Designing an antibody Fv against 5-formyltetrahydrofolate cyclo-ligase

A phenylalanine sits in a loop of the target, 5-formyltetrahydrofolate cyclo-ligase from Actinomycetes, and side chains from both halves of an antibody Fv gather around it. The rest of the site mixes glycine-containing loops with arginines and glutamates. All structures and binding outcomes here are predictions, with no experimental measurement behind them.

Target sequence: MPVTKSHLRAEILSARRSLTQQIHDREAALLARHLDALASPGAVVCAYIPVGTEPGSVAMVDDLARRGCTVLLPVAREDENGTPRPLQWGRHVPGALVAAPFGLREPPPPWLPAEQVRDAATVLVPALAVDRDGARLGRGAGYYDRTLSLAAARTMLVAVVRDDELVDHLPSEPHDVRMTHALTPQQGLLALGRGGPAECRGPGGGSST

Starting design: VH: QVQLQESGPGLVKPSETLSLTCTVSGFSISSRFWHWVRQAPGKGLEWLGVIGLDEITYYNTPFTSRLTISVDTSKNQFSLKLSSVTAADTAVYYCARMNDYALYHWGQGTLVTVSS VL: EIVLTQSPDFQSVTPKEKVTITCRASQSLKHPLHWYQQKPDQSPKLLIKHNSELLSGIPSRFSGSGSGTDFTLTINSLEAEDAATYYCQQNGDKPATFGQGTKLEIK

Co-folded model of the target and the binder:
């Protein structure tokens, strides 16, 4: 009975759609309360604007900027053949997002090249699930997969998931980029890897040794 | 490269449900916005609706009570169901993928005839 | 709902002539307008995105211009293969809409 990535995605998205708005907003507020572990004045944080049922809120992203972080937001583009390009980055300024069709929002230009992720102390990564070894299940678009290999080895790669979406095991490939941490509503920032869950570390931290 | 292919019955009886599937290859269905557009014989293009992130849908106003767009991520497909069809629903149906706010990739289209 | 009205509905044209097709929106567009070409028995093909950006592989004789409510597609030296129906489209927060189409035929 092997479980495929596609079946896992469908199951998780179905569970997310069943949540009331009240539960979603409660979990977003809990996630925001853990920002002290991520925000160091002057640090570069790559974040994202949650869409649909994704955990978190715009307020969480705004709070990082207000705490003195340089916040970069992704700009996703494809070539004319539909092949994802590595993410570009736009600087976040609270209140400056540009409306896009069907409820999307983006940072205004000018946009920075994908390699800008090398400056990040932390990258908040959208995920449907993450396992305790750092394997990430994304939506399957490929943007982060093409981008995160550019990040510096010291960078915290933080999967933002619901508490039930931190799981024991996910299918993965040897070349997949592993997350270093998970961020969940109840548990906050957790180190991933062979040491099991660890105490939260501040932005720019290395491994949890 | 992205390719889209419509499939489904070419003949549907009045009052029944028109059901079509678009199979996507070269790209994951769960990542972007997927549209349905139709064209009655000899007429212009008519936008029906879109399904996007988290399977959120937007339907053209005349179709909100009859139209359902859904995805099956395990098969990399998205689907259209149009209930209570009449002869006015006879058209070529296209699936399309949005990129950069425009419809870059189109299926070849499939004719659906509504007739007794 | 935003109504897009194209002009003309139909035009019979001679090769090498300049052809102008207009698209008028019922209200100022918040999002850019796009142009598609559809040849008989074929799917639509995107020609111009975002008012004026010509897609790779589209001949330079095609151009787009305009903003707000008034948009224009221009074919500067028509060729026989340009015989087709042309549609404008807006794809914003309101229901997406197409213009009614402009059919070009070669004399």
């Amino acid at each position: 009975m092997p479980v495929t990535k596609s079946h896992l995605r469908a199951e998780i998205l179905s569970a997310r759609r069943s949540l009331t708005q009240q539960i979603h907003d409660r979990e977003a507020a809990l996630l925001a309360r853990h920002l002290d572990a991520l925000a160091s004045p002057g640090a570069v944080v790559c974040a994202y604007i949650p869409v649909g049922t994704e955990p978190g809120s715009v307020a969480m992203v705004d709070d990082l900027a207000r705490r003195g972080c340089t916040v970069l937001l992704p700009v996703a583009r494809e070539d004319e053949n539909g092949t994802p390009r590595p993410l570009q980055w736009g600087r976040h300024v609270p209140g400056a997002l540009v409306a896009a069709p069907f409820g999307l929002r983006e940072p205004p230009p000018p946009w920075l090249p994908a390699e800008q992720v090398r400056d990040a102390a932390t990258v908040l990564v959208p995920a449907l699930a993450v396992d305790r070894d750092g394997a990430r299940l994304g939506r399957g678009a490929g943007y982060y997969d093409r981008t995160l290999s550019l990040a510096a080895a010291r960078t915290m790669l933080v999967a933002v998931v619901r508490d039930d979406e931190l799981v024991d095991h996910l299918p993965s490939e040897p070349h997949d980029v592993r997350m270093t941490h998970a961020l969940t509503p109840q548990q906050g920032l957790l180190a991933l890897g062979r040491g099991g869950p660890a105490e939260c570390r501040g932005p720019g931290g290395g491994s949890s040794t | 490269q992205v390719q889209l292919q419509e499939s489904g019955p070419g003949l549907v009886k009045p009052s029944e449900t028109l059901s079509l599937t678009c199979t996507v290859s070269g790209f994951s269905i769960s990542s972007r916005f997927w549209h349905w557009v139709r064209q009655a014989p000899g007429k212009g293009l008519e936008w029906l609706g879109v399904i996007g992130l988290d399977e959120i849908t937007y339907y053209n106003t005349p179709f909100t009570s009859r139209l359902t767009i859904s995805v099956d991520t395990s098969k990399n497909q998205f689907s259209l169901k149009l209930s209570s069809v009449t002869a006015a629903d006879t058209a070529v149906y296209y699936c399309a993928r949005m990129n950069d706010y425009a419809l870059y990739h189109w299926g070849q289209g499939t004719l659906v005839t509504v007739s007794s | 709902e935003i109504v897009l009205t194209q002009s003309p509905d139909f035009q019979s044209v001679t090769p090498k002539e300049k052809v102008t097709i207009t698209c008028r929106a019922s209200q100022s567009l918040k999002h850019p307008l796009h142009w598609y070409q559809q040849k008989p028995d074929q799917s639509p093909k995107l020609l111009i995105k975002h008012n004026s950006e010509l897609l790779s592989g589209i001949p330079s004789r095609f151009s787009g211009s305009g903003s707000g409510t008034d948009f224009t597609l221009t074919i500067n030296s028509l060729e026989a293969e340009d015989a087709a129906t042309y549609y404008c489209q807006q794809n914003g927060d309101k229901p997406a809409t197409f213009g009614q189409g402009t059919k070009l035929e070669i004399k």

Numbering is sequential along each chain. Binder residues are marked heavy or light, and all others, including that phenylalanine, Phe102, belong to the target. Each variant is compared with the parent sequence, meaning the best design up to that point.

We begin in CDR-H3 with heavy D100N, which replaces an aspartate that forms a salt bridge with Arg77. Predicted affinity rises sharply, and the variant becomes the parent sequence. The asparagine still rests against Arg77 and adds a hydrogen bond to the backbone of Glu78. A neutral amide, able to donate hydrogen bonds, probably suits this acidic neighbour better than a carboxylate does.

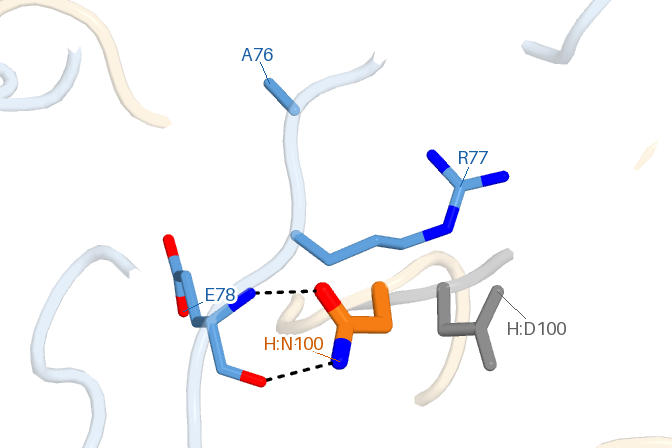
Heavy D100N beside Arg77 and Glu78, with the old side chain gray, the new one orange and the target's residues blue. Throughout, dashed lines are the polar contacts of just the one model drawn; the discussion ignores those that don't recur across predictions.

Heavy D54K reverses a charge in CDR-H2, where the aspartate pairs with Arg139 and hydrogen-bonds to the side chain and backbone of Thr53. The result is a large predicted loss. The lysine cannot be placed reliably, so we can only infer that it fails to replace those bonds and is repelled by Arg139.

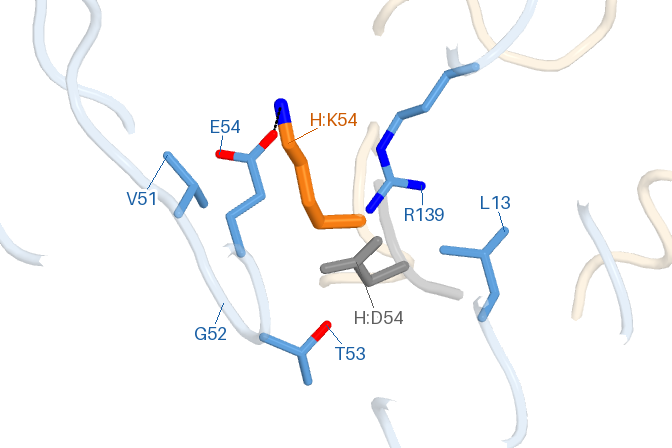
Heavy D54K near Gly52, Thr53 and Arg139.

In CDR-H1, heavy H35M replaces a histidine lying against Phe102. This variant is predicted to bind worse. Methionine finds no lasting contact and, despite some new contacts elsewhere, light Asn91 loses Phe102 and heavy Tyr101 loses its hydrogen bond to Glu106. The rigid histidine ring may help shape the pocket around the phenylalanine.

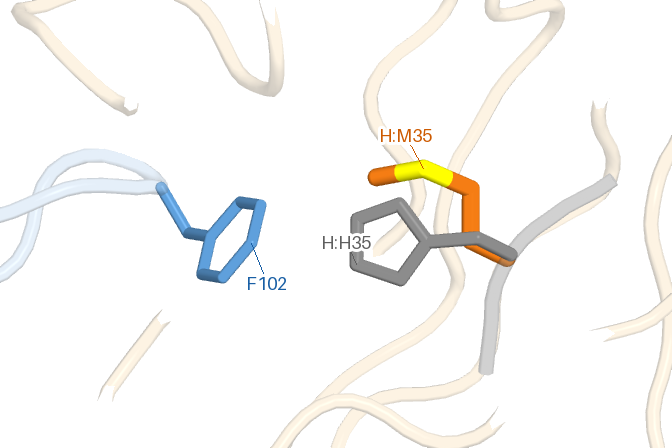
Heavy H35M beside Phe102.

Heavy N99R alters a CDR-H3 asparagine that hydrogen-bonds to Glu78 and the backbone of Asp79. The modelled interaction gets much weaker. Arginine bonds to the backbone of both residues and reaches Glu80, but heavy Tyr104 and light Ser56 lose their hold on that glutamate. The charge suits this acidic stretch, yet the long side chain seems to displace its neighbours.

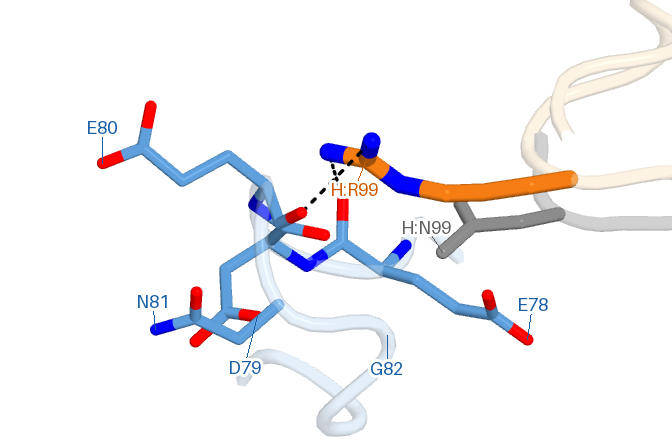
Heavy N99R alongside Glu78, Asp79 and Glu80.

Light L55A shortens a CDR-L2 leucine that only grazes Glu80. Predicted affinity holds about level, and the parent sequence stays. Alanine makes no steady contact, and the backbone of light Ser56 loses its hydrogen bond to Glu80, suggesting that neither interaction contributes much in this setting.

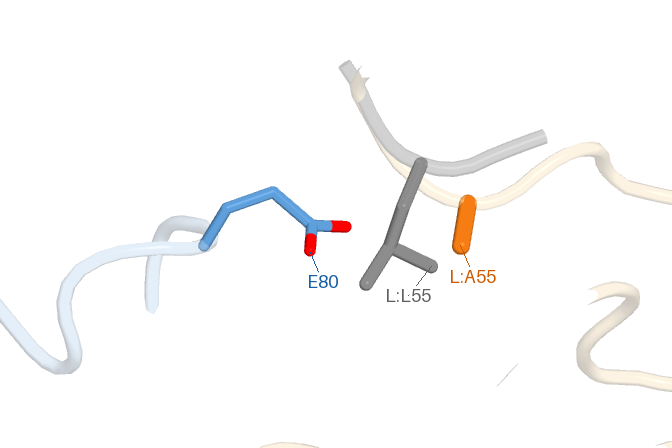
Light L55A near Glu80.

Heavy S30V and S31A come together in CDR-H1. The first serine skims Arg9 and the loop from Arg139 to Ala141, while the second lies on that loop and hydrogen-bonds to the Arg139 backbone. The variant is expected to be a stronger binder, and both substitutions are carried forward. Valine settles against Gly140, and alanine keeps the contact with Arg139 and Ala141. Close nonpolar packing may outweigh the lost hydrogen bond, although neither substitution can be credited alone.

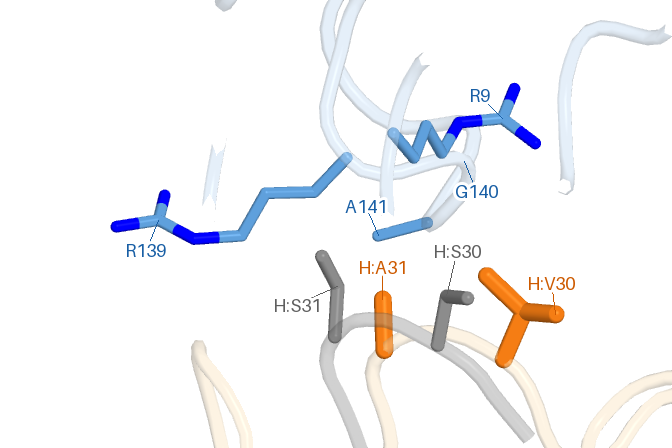
Heavy S30V and S31A with Arg9, Arg139, Gly140 and Ala141.

Heavy A31K changes the alanine now nestled against Arg139 and Ala141. Predicted affinity falls steeply. Lysine touches the same residues but brings its positive charge close to Arg139, and heavy Val30 comes away from Gly140. Repulsion and bulk are the likely causes, since both serine and alanine are small and neutral.

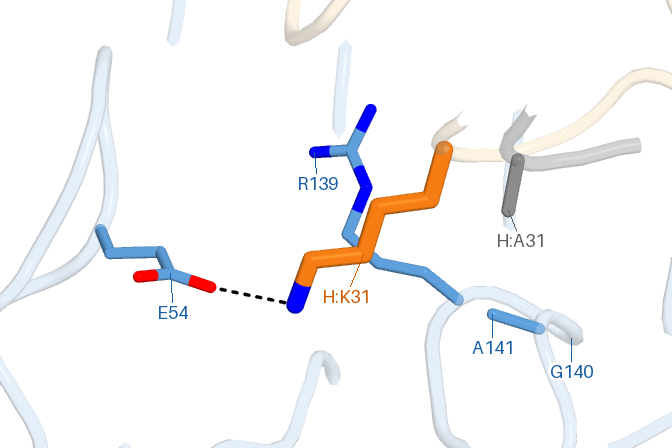
Heavy A31K beside Arg139, Gly140 and Ala141.

Also in CDR-H1, heavy F33L removes a ring that meets both Phe102 and Leu104. The variant is predicted to bind far worse. Leucine just brushes Phe102, and neither it nor heavy Tyr101 holds Leu104. Hydrophobicity alone appears insufficient without the reach and flat face of the ring.

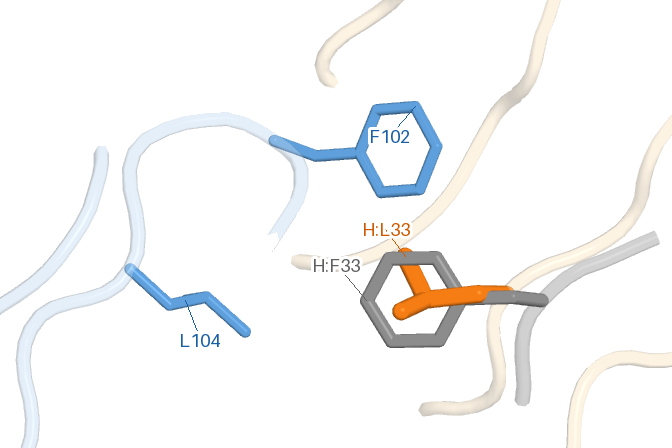
Heavy F33L with Phe102 and Leu104.

Heavy Y101L replaces a CDR-H3 tyrosine that covers Pro101 and Leu104 and hydrogen-bonds to Glu106. A large predicted loss follows. Leucine retains only Pro101, and the adjacent heavy Asn100 lets go of Arg77 and Glu78. Besides making its own contacts, the tyrosine probably steadies this part of the loop.

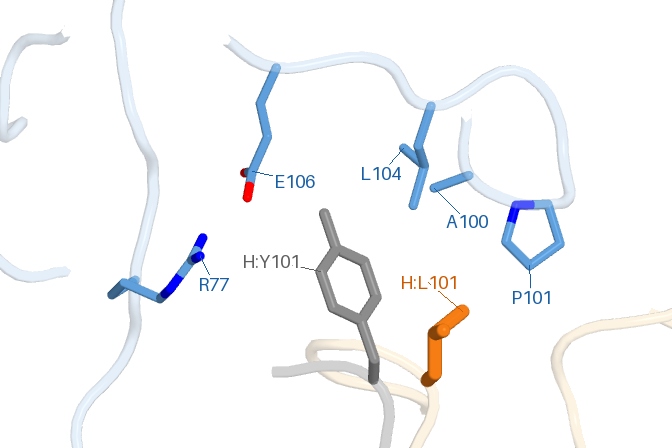
Heavy Y101L among Pro101, Leu104 and Glu106.

Heavy R32G strips the side chain from a CDR-H1 arginine that pairs with Glu78 and hydrogen-bonds to the backbone of Ala141. The modelled interaction gets weaker. Glycine has no stable contact, and its neighbours shift: heavy Phe27 meets Ala141 and heavy Ser28 engages Arg139 and Gly140, while heavy Val30 leaves Gly140. The cost may come from the missing arginine contacts, from glycine's flexibility, or from both.

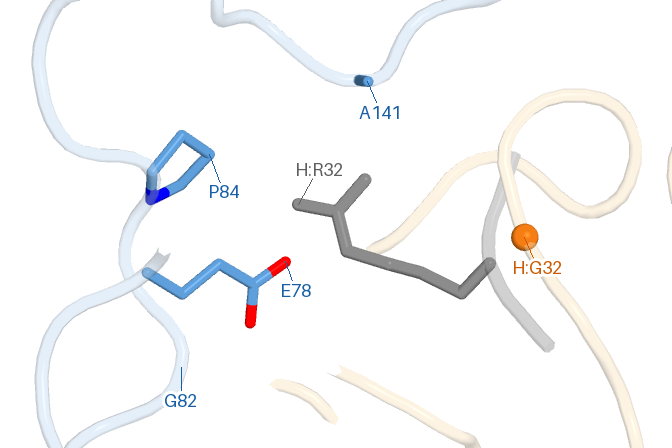
Heavy R32G near Glu78, Pro84 and Ala141.

Heavy E55Q neutralises a CDR-H2 glutamate that, in the parent sequence, makes only glancing contact with Arg17. Predicted affinity is essentially unchanged, so the glutamate stays. Glutamine touches Arg17 just as lightly, which suggests that this loose charge pairing is worth little.

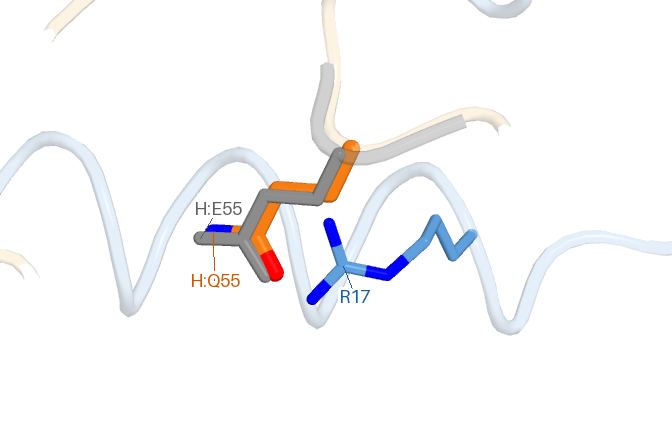
Heavy E55Q beside Arg17.

In CDR-L3, light N91V exchanges an asparagine that borders Phe102. The variant is predicted to bind about as well as the parent sequence and is not kept. Valine contacts Pro101 as well as Phe102, while heavy Asn100 loses some contact with Glu78. This side of the pocket seems to accept a compact side chain, polar or not.

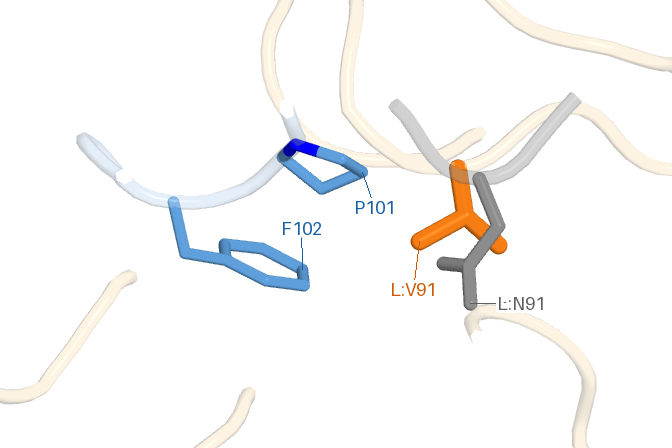
Light N91V with Pro101 and Phe102.

Heavy Y104G removes a CDR-H3 ring that leans on Glu80. Predicted affinity rises, and the substitution joins the parent sequence. Glycine makes no steady contact of its own, but light Leu55 now sits against Glu80. Removing bulk may let that target loop settle more comfortably, though the contacts explain little of the result.

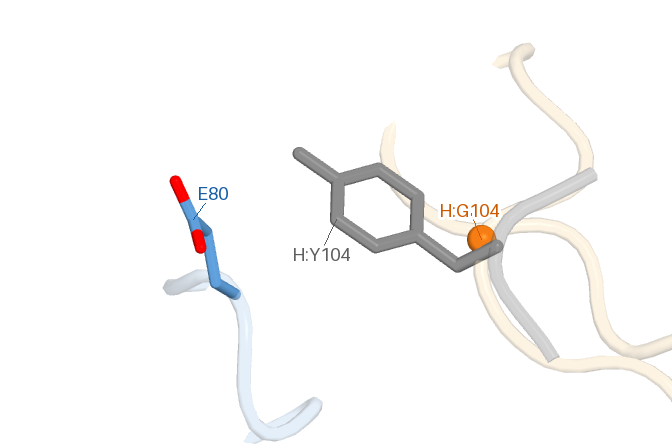
Heavy Y104G near Glu80.

Heavy N100M revisits the asparagine that touches Arg77 and hydrogen-bonds to the Glu78 backbone. This variant is expected to be a much weaker binder. Methionine spreads across Ala76, Arg77 and Glu78, but the backbone bond disappears, as does the bond from heavy Asn99 to Glu78. Taken with the aspartate comparison, this points to a need for neutral hydrogen bonding that extra surface cannot satisfy.

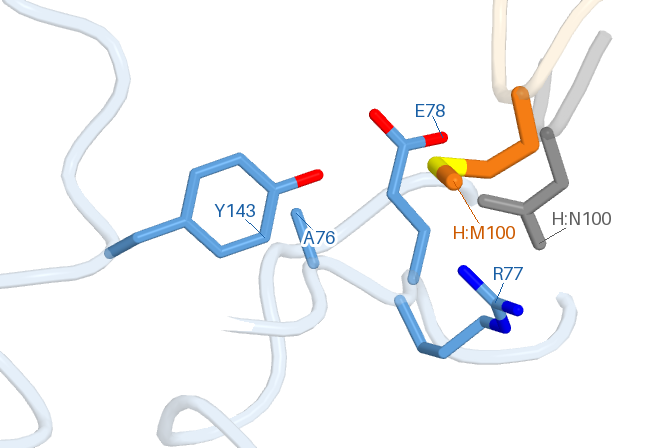
Heavy N100M alongside Ala76, Arg77 and Glu78.

Heavy R32S is paired with light P95S. The arginine holds Glu78 and Ala141, whereas the CDR-L3 proline has no regular contact with the target. Together they give a predicted gain, and both are carried forward. Heavy Ser32 makes no lasting contact, light Ser95 grazes Phe102, and heavy Trp47 loses contact with that ring. CDR-H1 rearranges much as it does with glycine, so that shift alone cannot explain the outcome. Serine may support the loop better than glycine, or removing the proline may help, but the effects cannot be separated.

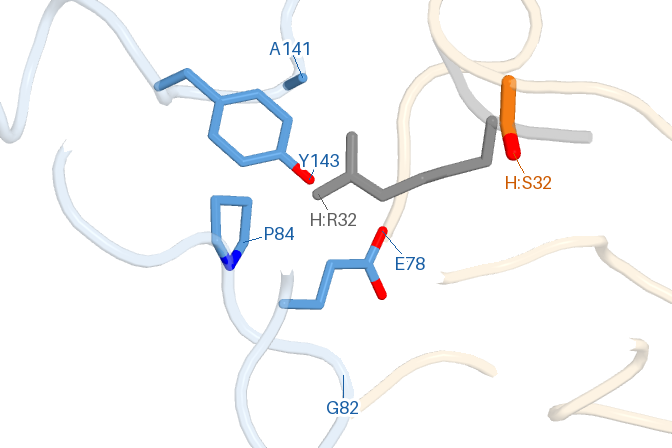
Heavy R32S near Glu78, Ala141 and Tyr143.

Light S95M lengthens the serine at the edge of Phe102. The modelled interaction stays about the same, and serine is retained. Methionine also only skims the ring, although heavy Trp47 regains its contact there. Side-chain size seems to matter little at this position.

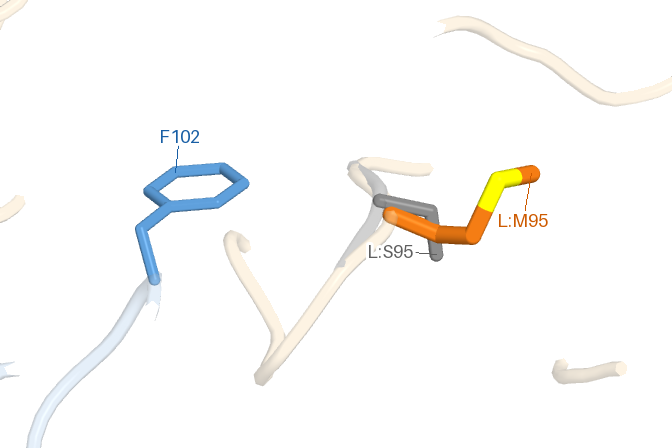
Light S95M beside Phe102.

Heavy Y58I replaces a CDR-H2 tyrosine that flanks Phe102. There is no clear predicted gain or loss, and the parent sequence stands. Isoleucine contacts Phe102 too, so a nonaromatic hydrophobic side chain apparently serves here.

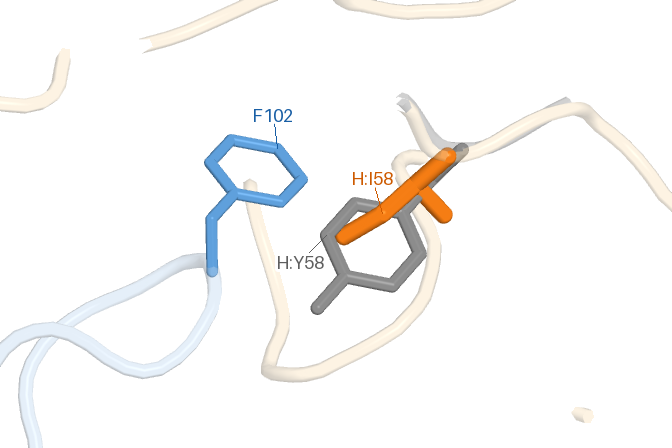
Heavy Y58I beside Phe102.

The best design overall carries heavy S30V, S31A, R32S, D100N and Y104G together with light P95S. It is predicted to bind far better than the starting design, and its interface is modelled with confidence.

Final design: VH: QVQLQESGPGLVKPSETLSLTCTVSGFSIVASFWHWVRQAPGKGLEWLGVIGLDEITYYNTPFTSRLTISVDTSKNQFSLKLSSVTAADTAVYYCARMNNYALGHWGQGTLVTVSS VL: EIVLTQSPDFQSVTPKEKVTITCRASQSLKHPLHWYQQKPDQSPKLLIKHNSELLSGIPSRFSGSGSGTDFTLTINSLEAEDAATYYCQQNGDKSATFGQGTKLEIK

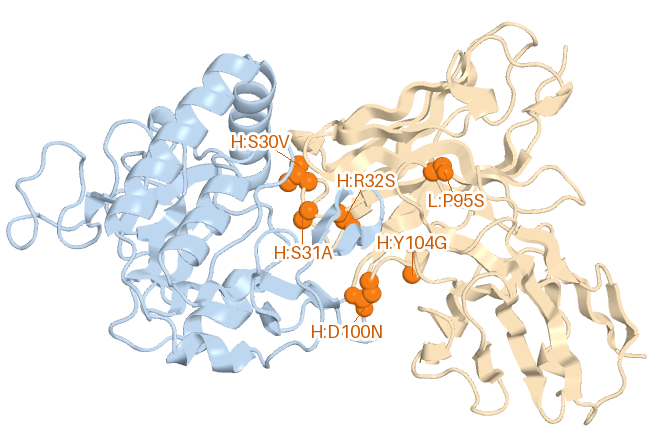
The whole final complex, with the target pale blue, the binder pale orange and the side chains that differ from the start as orange spheres.

Against this target, the predictions favor a pocket around Phe102 lined by the rings of heavy Phe33 and heavy His35, with heavy Tyr101 spanning Pro101, Leu104 and Glu106. They favor short polar side chains nearby: heavy Asp54 bonding to Thr53, and asparagines at heavy 99 and 100 bonding to Glu78. Small nonpolar residues at heavy 30 and 31, taken as a pair, suit the Arg139 loop. Glycine is preferred to tyrosine at heavy 104, and serines at heavy 32 and light 95 are favored in combination. Heavy 55 and 58 and light 55, 91 and 95 tolerate the alternatives tried.

The predictions argue against lysine near Arg139, long side chains at heavy 99 and 100, glycine at heavy 32, and aliphatic replacements for the rings at heavy 33, 35 and 101.